# Side-chain replacements in a minibinder for acylphosphatase

The target is acylphosphatase from Actinomycetota.

Target sequence: MSDERARRLTVHGRVQGVFFRASTRDQAERHGVRGWVANRPDGSVEAWLEGEAGAVAEVERWIRDGGPPDAAVDDVAGEDVDPAGHTRFEMRRG

Starting binder: NEEEEEDDDYYDVLAYEAYKFKKELKRRNPGLSKRELKRETEIFFEKRGTSMELLEEYYGFDFDRLVSQ

Computed backbone of the complex, before any changes:
């Protein structure tokens, strides 16, 4: 766990109603990334990616590359945060 | 309003599963028309107790756009 990192992302664009959260969970689980993903009331998607630094980077790259096929990602704001101890990746309310 | 949020989560997952189902169906049956693919995907929803109409109404996604990919 010496290489643990957490990133909190806010994703703007046409990102709700395009299975963004379910596909993000799938990507996170494939890479062993823990955390959560949620729709925000302003139409954005927020994500918490926690895990091995390389794995977190891979999932963030997938999001920045456009996410699921019908999504249109216009902007991703990201910040480093302290790992919170998540043990799985969840879809949640925000 | 947890039930509304859980319903949104449910439909997000269901829409993703339908997308994966459609991709696999097309891969295995490349001769199927777009109309046939849409019909098979509609049956997928019906077997799960829902419909494209309900997803459009409650989830707000454009299924025709989704399956045209």
């Amino acid at each position: 766990m010496s290489d643990e990192r957490a990133r909190r992302l806010t994703v703007h664009g046409r990102v709700q109603g395009v299975f963004f959260r379910a596909s993000t969970r799938d990507q996170a689980e494939r890479h062993g990334v823990r955390g959560w993903v949620a729709n925000r009331p302003d139409g954005s998607v927020e994500a918490w990616l926690e895990g091995e630094a390389g794995a977190v980077a891979e999932v963030e790259r997938w999001i920045r590359d456009g996410g699921p096929p019908d999504a249109a990602v216009d902007d991703v704001a990201g910040e480093d945060v302290d790992p919170a101890g998540h043990t799985r990746f969840e879809m949640r309310r925000g | 309003n947890e039930e509304e949020e859980e319903d949104d989560d449910y439909y997000d997952v269901l829409a993703y599963e339908a997308y994966k189902f459609k991709k696999e169906l097309k891969r295995r049956n490349p001769g199927l028309s777009k109309r046939e693919l849409k019909r098979e995907t509609e049956i997928f929803f019906e077997k799960r107790g829902t419909s494209m109409e309900l997803l459009e109404e409650y989830y707000g996604f454009d299924f025709d756009r989704l399956v045209s990919q």

All structures and binding outcomes here are computed predictions, not measurements.

## Round 1: Ala15Phe, Tyr16Ser, Arg65Ile

The predicted effect of Ala15Phe, Tyr16Ser and Arg65Ile is that binding gets weaker. In the parent (the best design so far), Ala15 rests against target Phe19 and Arg65 against target Asp70. Binder Tyr16 lies across target Phe19, Ala22, Ser23 and Asp26, hydrogen-bonding to the last. The variant cannot be placed reliably on the target, perhaps because serine is too short to cover that surface or phenylalanine crowds it. The parent stays.

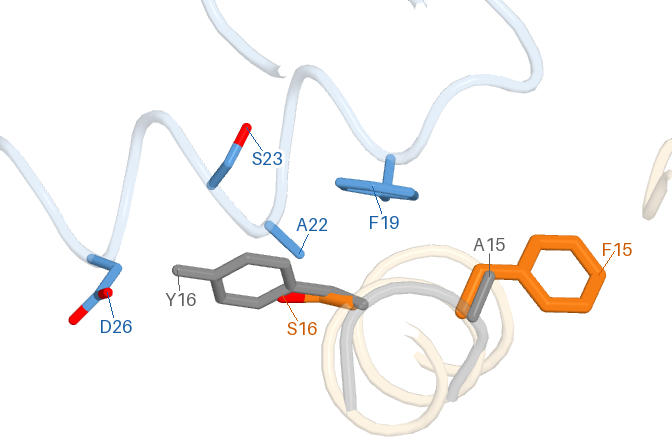
Tyr16Ser and Ala15Phe overlaid on the parent's pose, with old side chains gray, new ones orange, and target Phe19, Ala22, Ser23 and Asp26 blue. In every panel, a dashed line is a polar contact in that particular model; only those that persist from model to model count as bonds in the text.

## Round 2: Asp8Glu, Asp62Asn, Gln69His

Introduced together, Asp8Glu, Asp62Asn and Gln69His are a predicted improvement for binding. Binder position 8 trades a salt bridge and hydrogen bond with target Arg21 for a hydrogen bond to target Asn39. His69 keeps glutamine's hydrogen bond to target Asp70, adds one to the backbone of target Pro69 and packs against both, which may explain the gain. Position 62 makes no lasting contact. This variant becomes the parent.

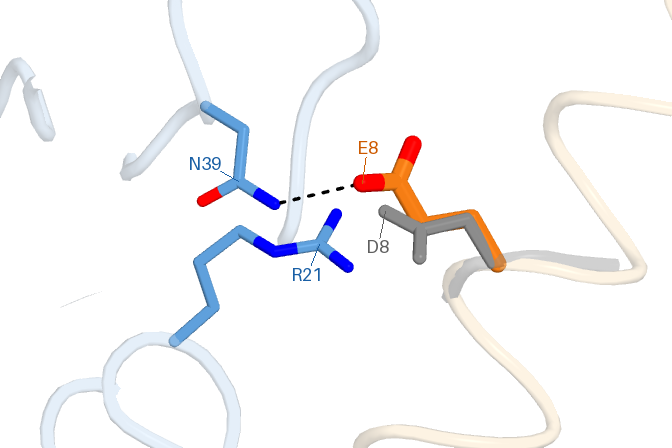
Asp8Glu beside target Arg21 and Asn39.

## Round 3: Asp9Asn, Tyr16Phe, Leu66Ser

With Asp9Asn, Tyr16Phe and Leu66Ser applied, binding is expected to be much reduced. No dependable complex emerges. Asparagine lacks the charge that pairs binder Asp9 with target Arg21, and phenylalanine lacks the hydroxyl for bonding to target Asp26, so either small change could be costly. Binder Leu66 has no regular target contact in this parent, which is kept.

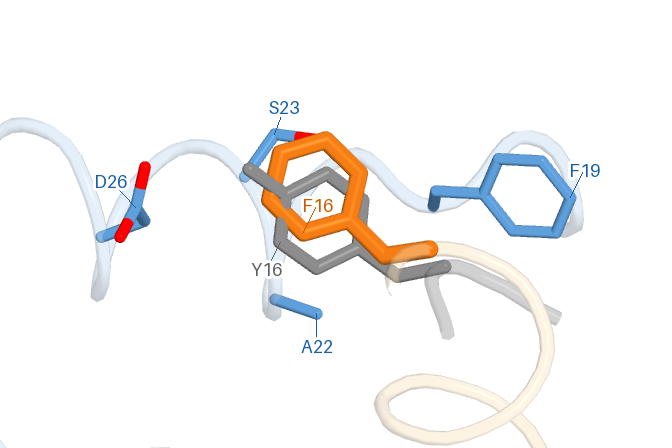
Tyr16Phe beside target Phe19, Ala22, Ser23 and Asp26.

## Round 4: Asp7Leu, Tyr10Leu, Leu54Glu

Predicted binding after Asp7Leu, Tyr10Leu and Leu54Glu is stronger. None of these positions consistently touches the target before or after, so contacts do not explain it. Leucine favors helices more than aspartate or tyrosine does, and may steady the binder's first helix. All three replacements carry forward.

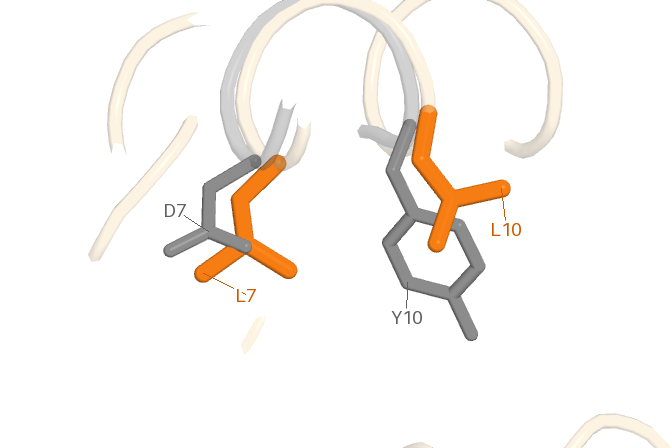
Asp7Leu and Tyr10Leu, with no target residue close enough to show.

## Round 5: Leu7Asp, Glu8Asp, His69Gln

Leu7Asp, Glu8Asp and His69Gln yield a binder expected to grip the target far less firmly than the parent. All three restore starting residues, yet the binding mode becomes uncertain. In the parent, Leu7 is off the interface and Glu8 now only grazes target Arg21 and Asn39. Losing histidine's fit against target Pro69 and Asp70 may matter, as may putting two aspartates back into a helix. The parent stands.

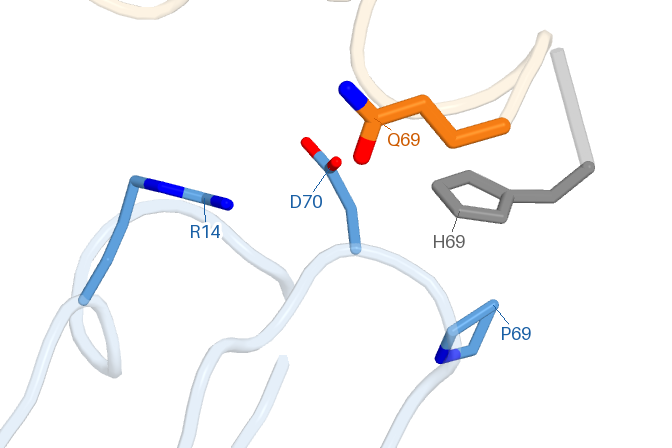
His69Gln overlaid on the parent's pose, near target Arg14, Pro69 and Asp70.

## Round 6: Glu5Pro, Asp12Tyr, Tyr19Arg, Gly60His

Glu5Pro, Asp12Tyr, Tyr19Arg and Gly60His are predicted to make binding much weaker, and are dropped. The parent's Asp12 forms a salt bridge with target Arg21, bonds to the backbone of target Ala22 and nestles against target Phe19 and Met91. A bulky, neutral tyrosine probably cannot do the same, though the variant's position is unresolved. The binder also risks Glu5's contact with target Arg93 and Tyr19's with target Phe19 and Pro69.

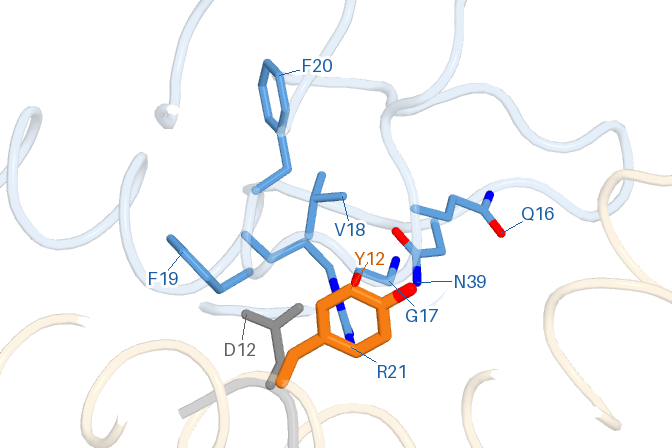
Asp12Tyr overlaid on the parent's pose, near target residues including Phe19, Phe20 and Arg21.

## Round 7: Asn1Ser, Lys20Leu, Lys47Glu, Thr50Val

In this binder, Asn1Ser, Lys20Leu, Lys47Glu and Thr50Val are a computed improvement for binding. Positions 20 and 47 lie in the binder's first and second helices, and the others in loops. None engages the target steadily in either form, so any benefit is presumably indirect. This is the new parent.

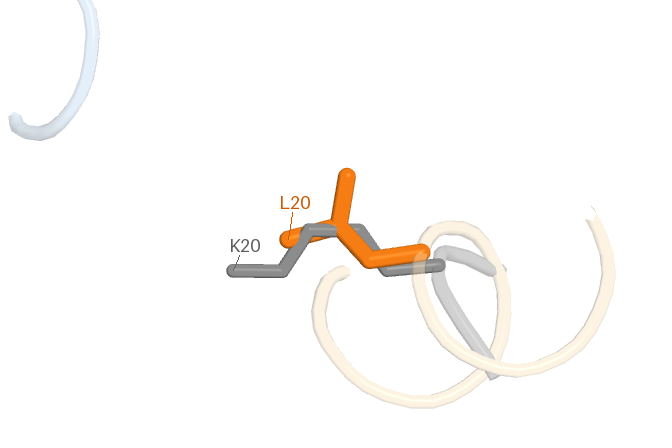
Lys20Leu, with no target residue near enough to draw.

## Round 8: Glu6Lys, Ala15Val, Arg65Gln, Leu66Ile

With Glu6Lys, Ala15Val, Arg65Gln and Leu66Ile, predicted binding is greatly reduced. The parent's Arg65, although near the like-charged target Arg14, now forms a salt bridge with target Asp70, which glutamine cannot make. Binder Leu66 has joined Ala15 against target Phe19, where side chains that branch close to the backbone may fit poorly. No trustworthy complex is available to separate these causes, and the parent remains.

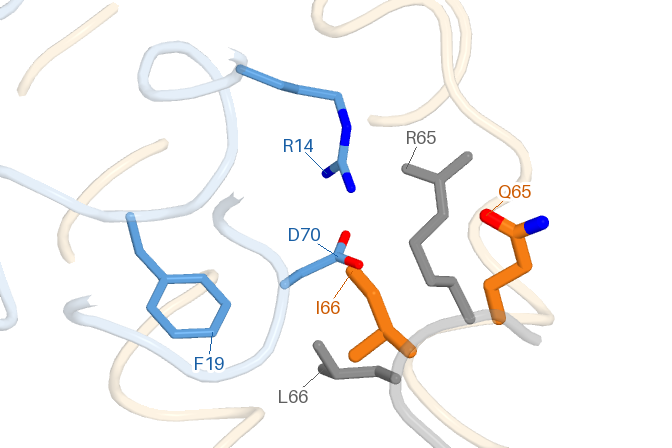
Arg65Gln and Leu66Ile overlaid on the parent's pose, near target Arg14, Phe19 and Asp70.

## Round 9: Glu8Arg, Asp9Met, Tyr16Ala, Tyr59Asn

Modelled binding after Glu8Arg, Asp9Met, Tyr16Ala and Tyr59Asn is far weaker. The parent's Asp9 pairs with target Arg21 and Arg93, while its Tyr59 lies on target Gly17 and bonds to the backbone of target Phe19. Removing two rings, and making the helix more positive beside those arginines, plausibly explains why the variant finds no clear placement. It is discarded.

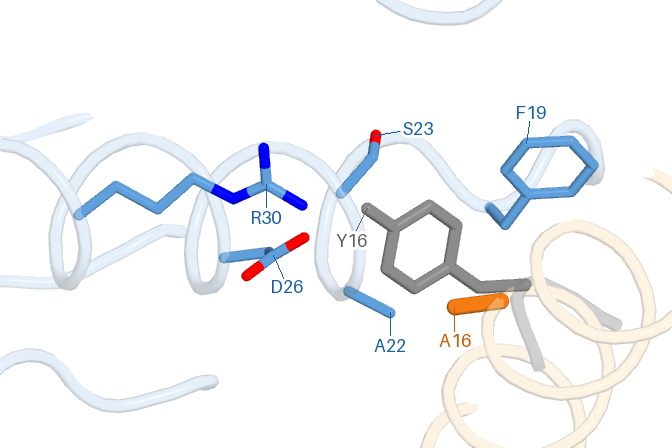
Tyr16Ala overlaid on the parent's pose, near target Phe19, Ala22, Ser23, Asp26 and Arg30.

## Round 10: Leu10Tyr, Glu17Lys, Val50Ala

Leu10Tyr, Glu17Lys and Val50Ala yield a binder predicted to hold the target less firmly. These positions have no persistent target contact before or after, but binder Asp9 loses its packing against target Arg93. Replacements outside the interface can apparently shift residues within it. The parent is retained.

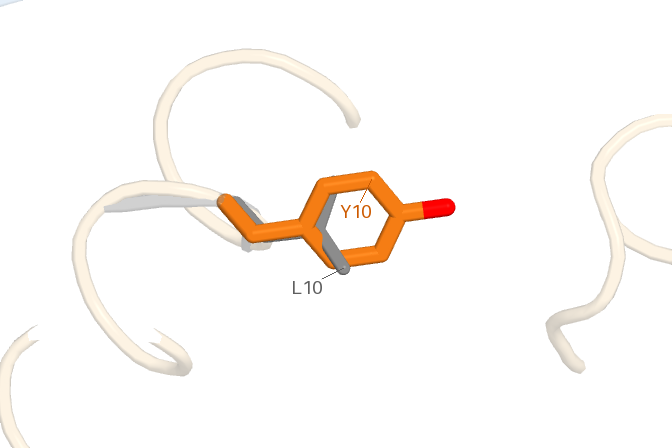
Leu10Tyr, with no target residue in drawing range.

## Round 11: Asp9Pro, Tyr16Phe, Leu66His

The expected effect of Asp9Pro, Tyr16Phe and Leu66His is that binding gets much weaker, so the parent stays. The variant's orientation is unclear, but each replacement has a plausible cost. Proline removes the charge facing target Arg21 and Arg93 and tends to break helices, phenylalanine forfeits the bond to target Asp26, and histidine offers target Phe19 a more polar neighbor.

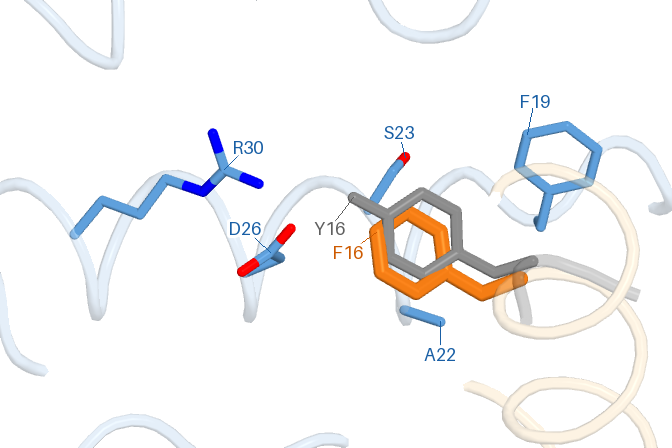
Tyr16Phe overlaid on the parent's pose, near target Phe19, Ala22, Ser23, Asp26 and Arg30.

## Round 12: Asp12Tyr, Tyr59Asp, Arg65Met

Together, Asp12Tyr, Tyr59Asp and Arg65Met are a large predicted setback for binding. They remove the charges that pair with target Arg21 and Asp70, along with the ring that covers target Gly17. Disturbing three separate anchors may be why no convincing complex forms. None is carried forward.

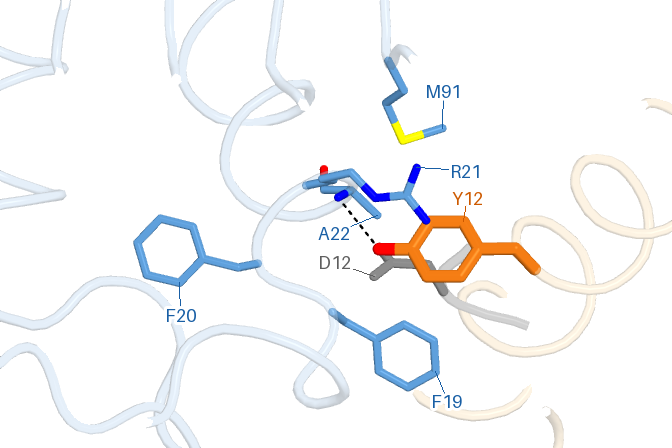
Asp12Tyr beside target Phe19, Phe20, Arg21, Ala22 and Met91.

## Round 13: Asp12Ser, Tyr16Ala, Arg65Pro

With Asp12Ser, Tyr16Ala and Arg65Pro applied, modelled binding falls sharply. Serine can hydrogen-bond but cannot balance the charge of target Arg21, alanine cannot stretch from target Phe19 to Asp26, and proline may distort the binder's fourth helix. These are inferences, since the variant has no well-defined bound structure. The parent is unchanged.

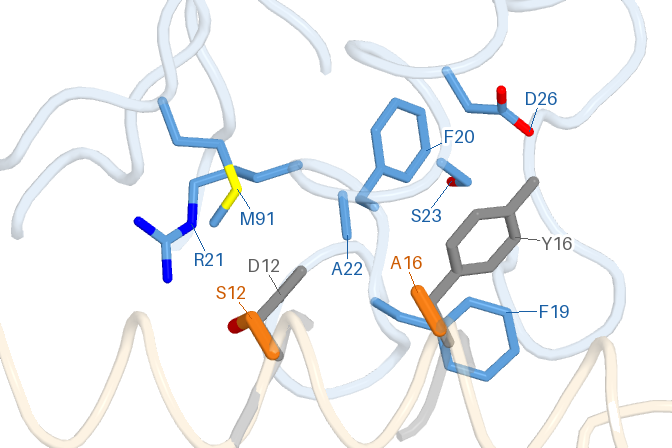
Asp12Ser and Tyr16Ala overlaid on the parent's pose, near target residues including Phe19, Arg21 and Asp26.

## Round 14: Asp9Glu, Tyr59His, Leu66Tyr

Computed binding after Asp9Glu, Tyr59His and Leu66Tyr is far weaker. Glutamate keeps the charge facing target Arg21 and Arg93, and histidine keeps a ring for target Gly17, yet the binder no longer docks reliably. Reach and size may matter: glutamate is longer, histidine is shorter, and tyrosine could crowd target Phe19. The variant is set aside.

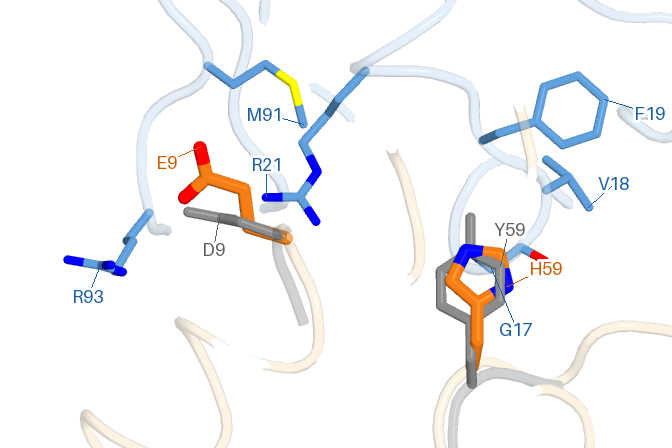
Tyr59His and Asp9Glu beside target residues including Gly17, Phe19, Arg21 and Arg93.

## Round 15: Glu5His, Glu6Gln, Glu8His, Asp9Glu

Glu5His, Glu6Gln, Glu8His and Asp9Glu yield a binder expected to grip much less firmly. In the parent, Glu5 leans on target Arg93, Glu6 brushes it, and Glu8 bonds to target Asn39. The variant's placement is doubtful, but removing three acids near the target's arginines probably weakens the attraction, and lengthening Asp9 is again a suspect. The parent is kept.

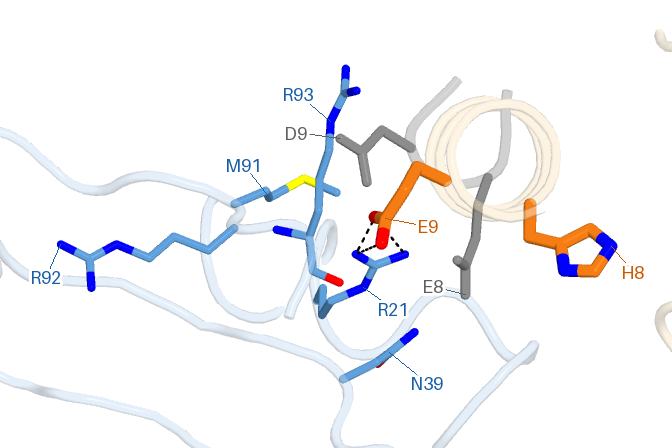
Asp9Glu and Glu8His beside target Arg21, Asn39, Met91, Arg92 and Arg93.

## Round 16: Glu5Leu, Glu8Gln, Asp12Glu

Glu5Leu, Glu8Gln and Asp12Glu are predicted to weaken binding greatly. Binder Leu5 still touches target Arg93, while Gln8 loses the bond to target Asn39. Binder Glu12 keeps the salt bridge and bonds to the target backbone at Phe20 and Arg21 as well as Ala22. However, binder Asp9 and Ala15 stop packing against target Arg93 and Phe19, respectively. The longer acid may nudge the helix, gaining local bonds at its neighbors' expense. The parent stands.

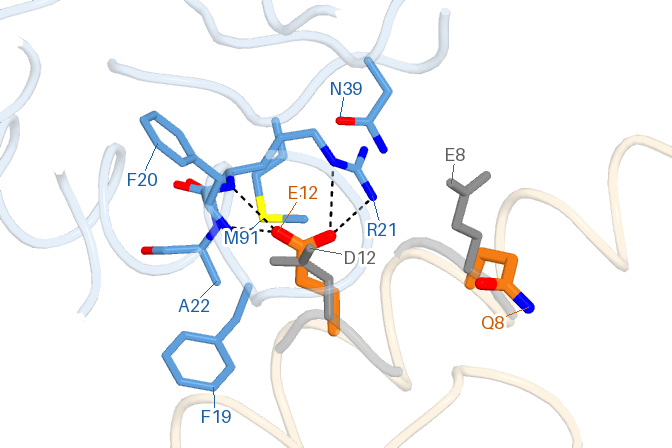
Asp12Glu and Glu8Gln beside target residues including Phe20, Arg21, Ala22 and Asn39.

## Round 17: Asp12Leu, Gly60Glu, Leu66Ala

Introduced into the parent, Asp12Leu, Gly60Glu and Leu66Ala are a major setback for predicted binding, and are not kept. No credible complex results. Leucine's side chain cannot make aspartate's polar bonds to target Arg21 and Ala22, and alanine offers target Phe19 less surface. Binder Gly60 only skims target Gly17, but its loop may need glycine's flexibility.

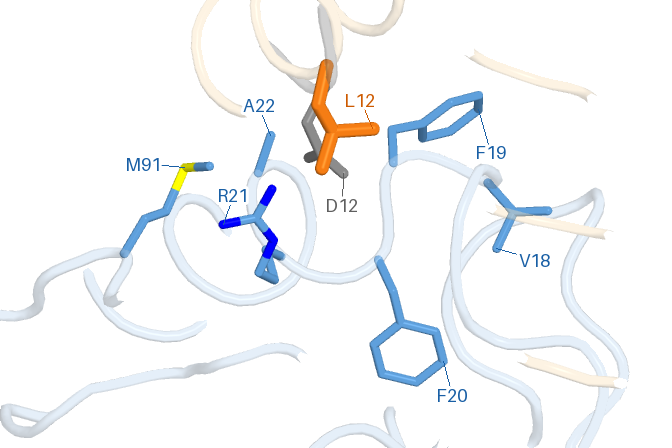
Asp12Leu overlaid on the parent's pose, near target residues including Phe19, Arg21 and Ala22.

## Round 18: Glu8Gln, Lys22Met, Ser68Ala

With Glu8Gln, Lys22Met and Ser68Ala applied, predicted binding is enhanced. Binder Gln8 gives up the bond to target Asn39 and only grazes target Arg21, while positions 22 and 68 stay off the interface, so contacts leave the gain unexplained. The result does suggest that Glu8Gln was not the main cause of the loss in round 16. All three replacements are kept.

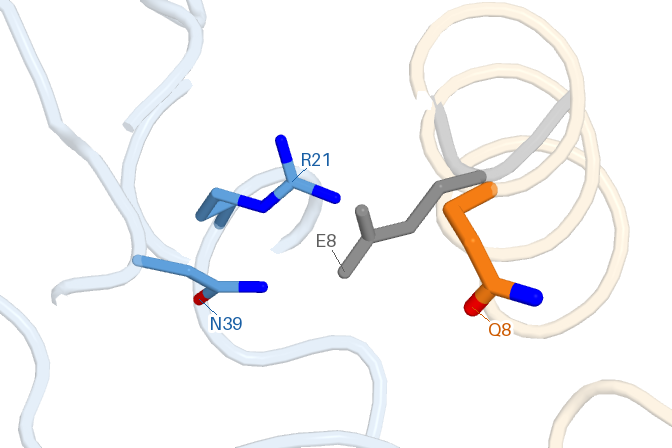
Glu8Gln beside target Arg21 and Asn39.

## The final design

The round 18 variant is the best overall, accumulating the replacements of rounds 2, 4, 7 and 18. Its interface is modelled with confidence, and its predicted binding is far better than the starting binder's.

Final binder: SEEEEELQDLYDVLAYEAYLFMKELKRRNPGLSKRELKRETEIFFEERGVSMEELEEYYGFNFDRLVAH

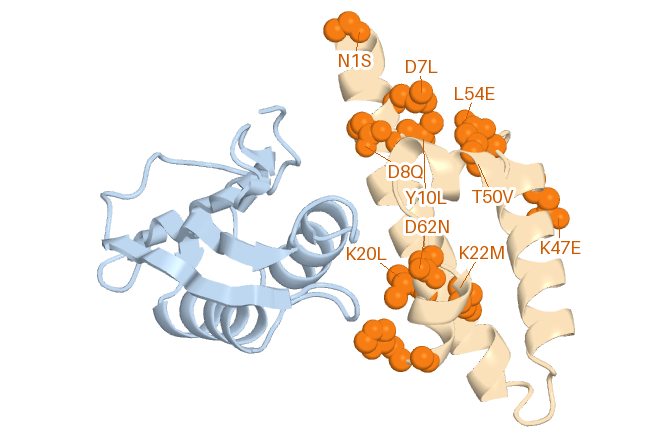
The final complex, with the target pale blue, the binder pale orange and side chains that differ from the start as orange spheres.

## What this target wants from a binder

The predictions favor short acids at binder positions 9 and 12. Both aspartates pair with target Arg21, while Asp9 also reaches target Arg93 and Asp12 the backbone of target Ala22. They also favor nonpolar surface around target Phe19, supplied by the binder's small Ala15 and larger Tyr16, Tyr19 and Leu66. Tyrosine appears to suit positions 16 and 59 because it both packs and hydrogen-bonds, to target Asp26 and to the backbone of target Val18 and Phe19, respectively. At the edges, binder Arg65 pairs with target Asp70, and binder His69, Val13 and Glu5 rest on target Pro69, Met91 and Arg93, in that order.

The predictions argue against neutralizing or lengthening the two aspartates, trimming the contacting tyrosines, resizing side chains around target Phe19, or putting proline in the contacting helices. Because replacements always come in groups, no single one is proven responsible. The predicted gains come from preserving the central contacts while varying the rim, at binder positions 8 and 69, and residues that do not touch the target.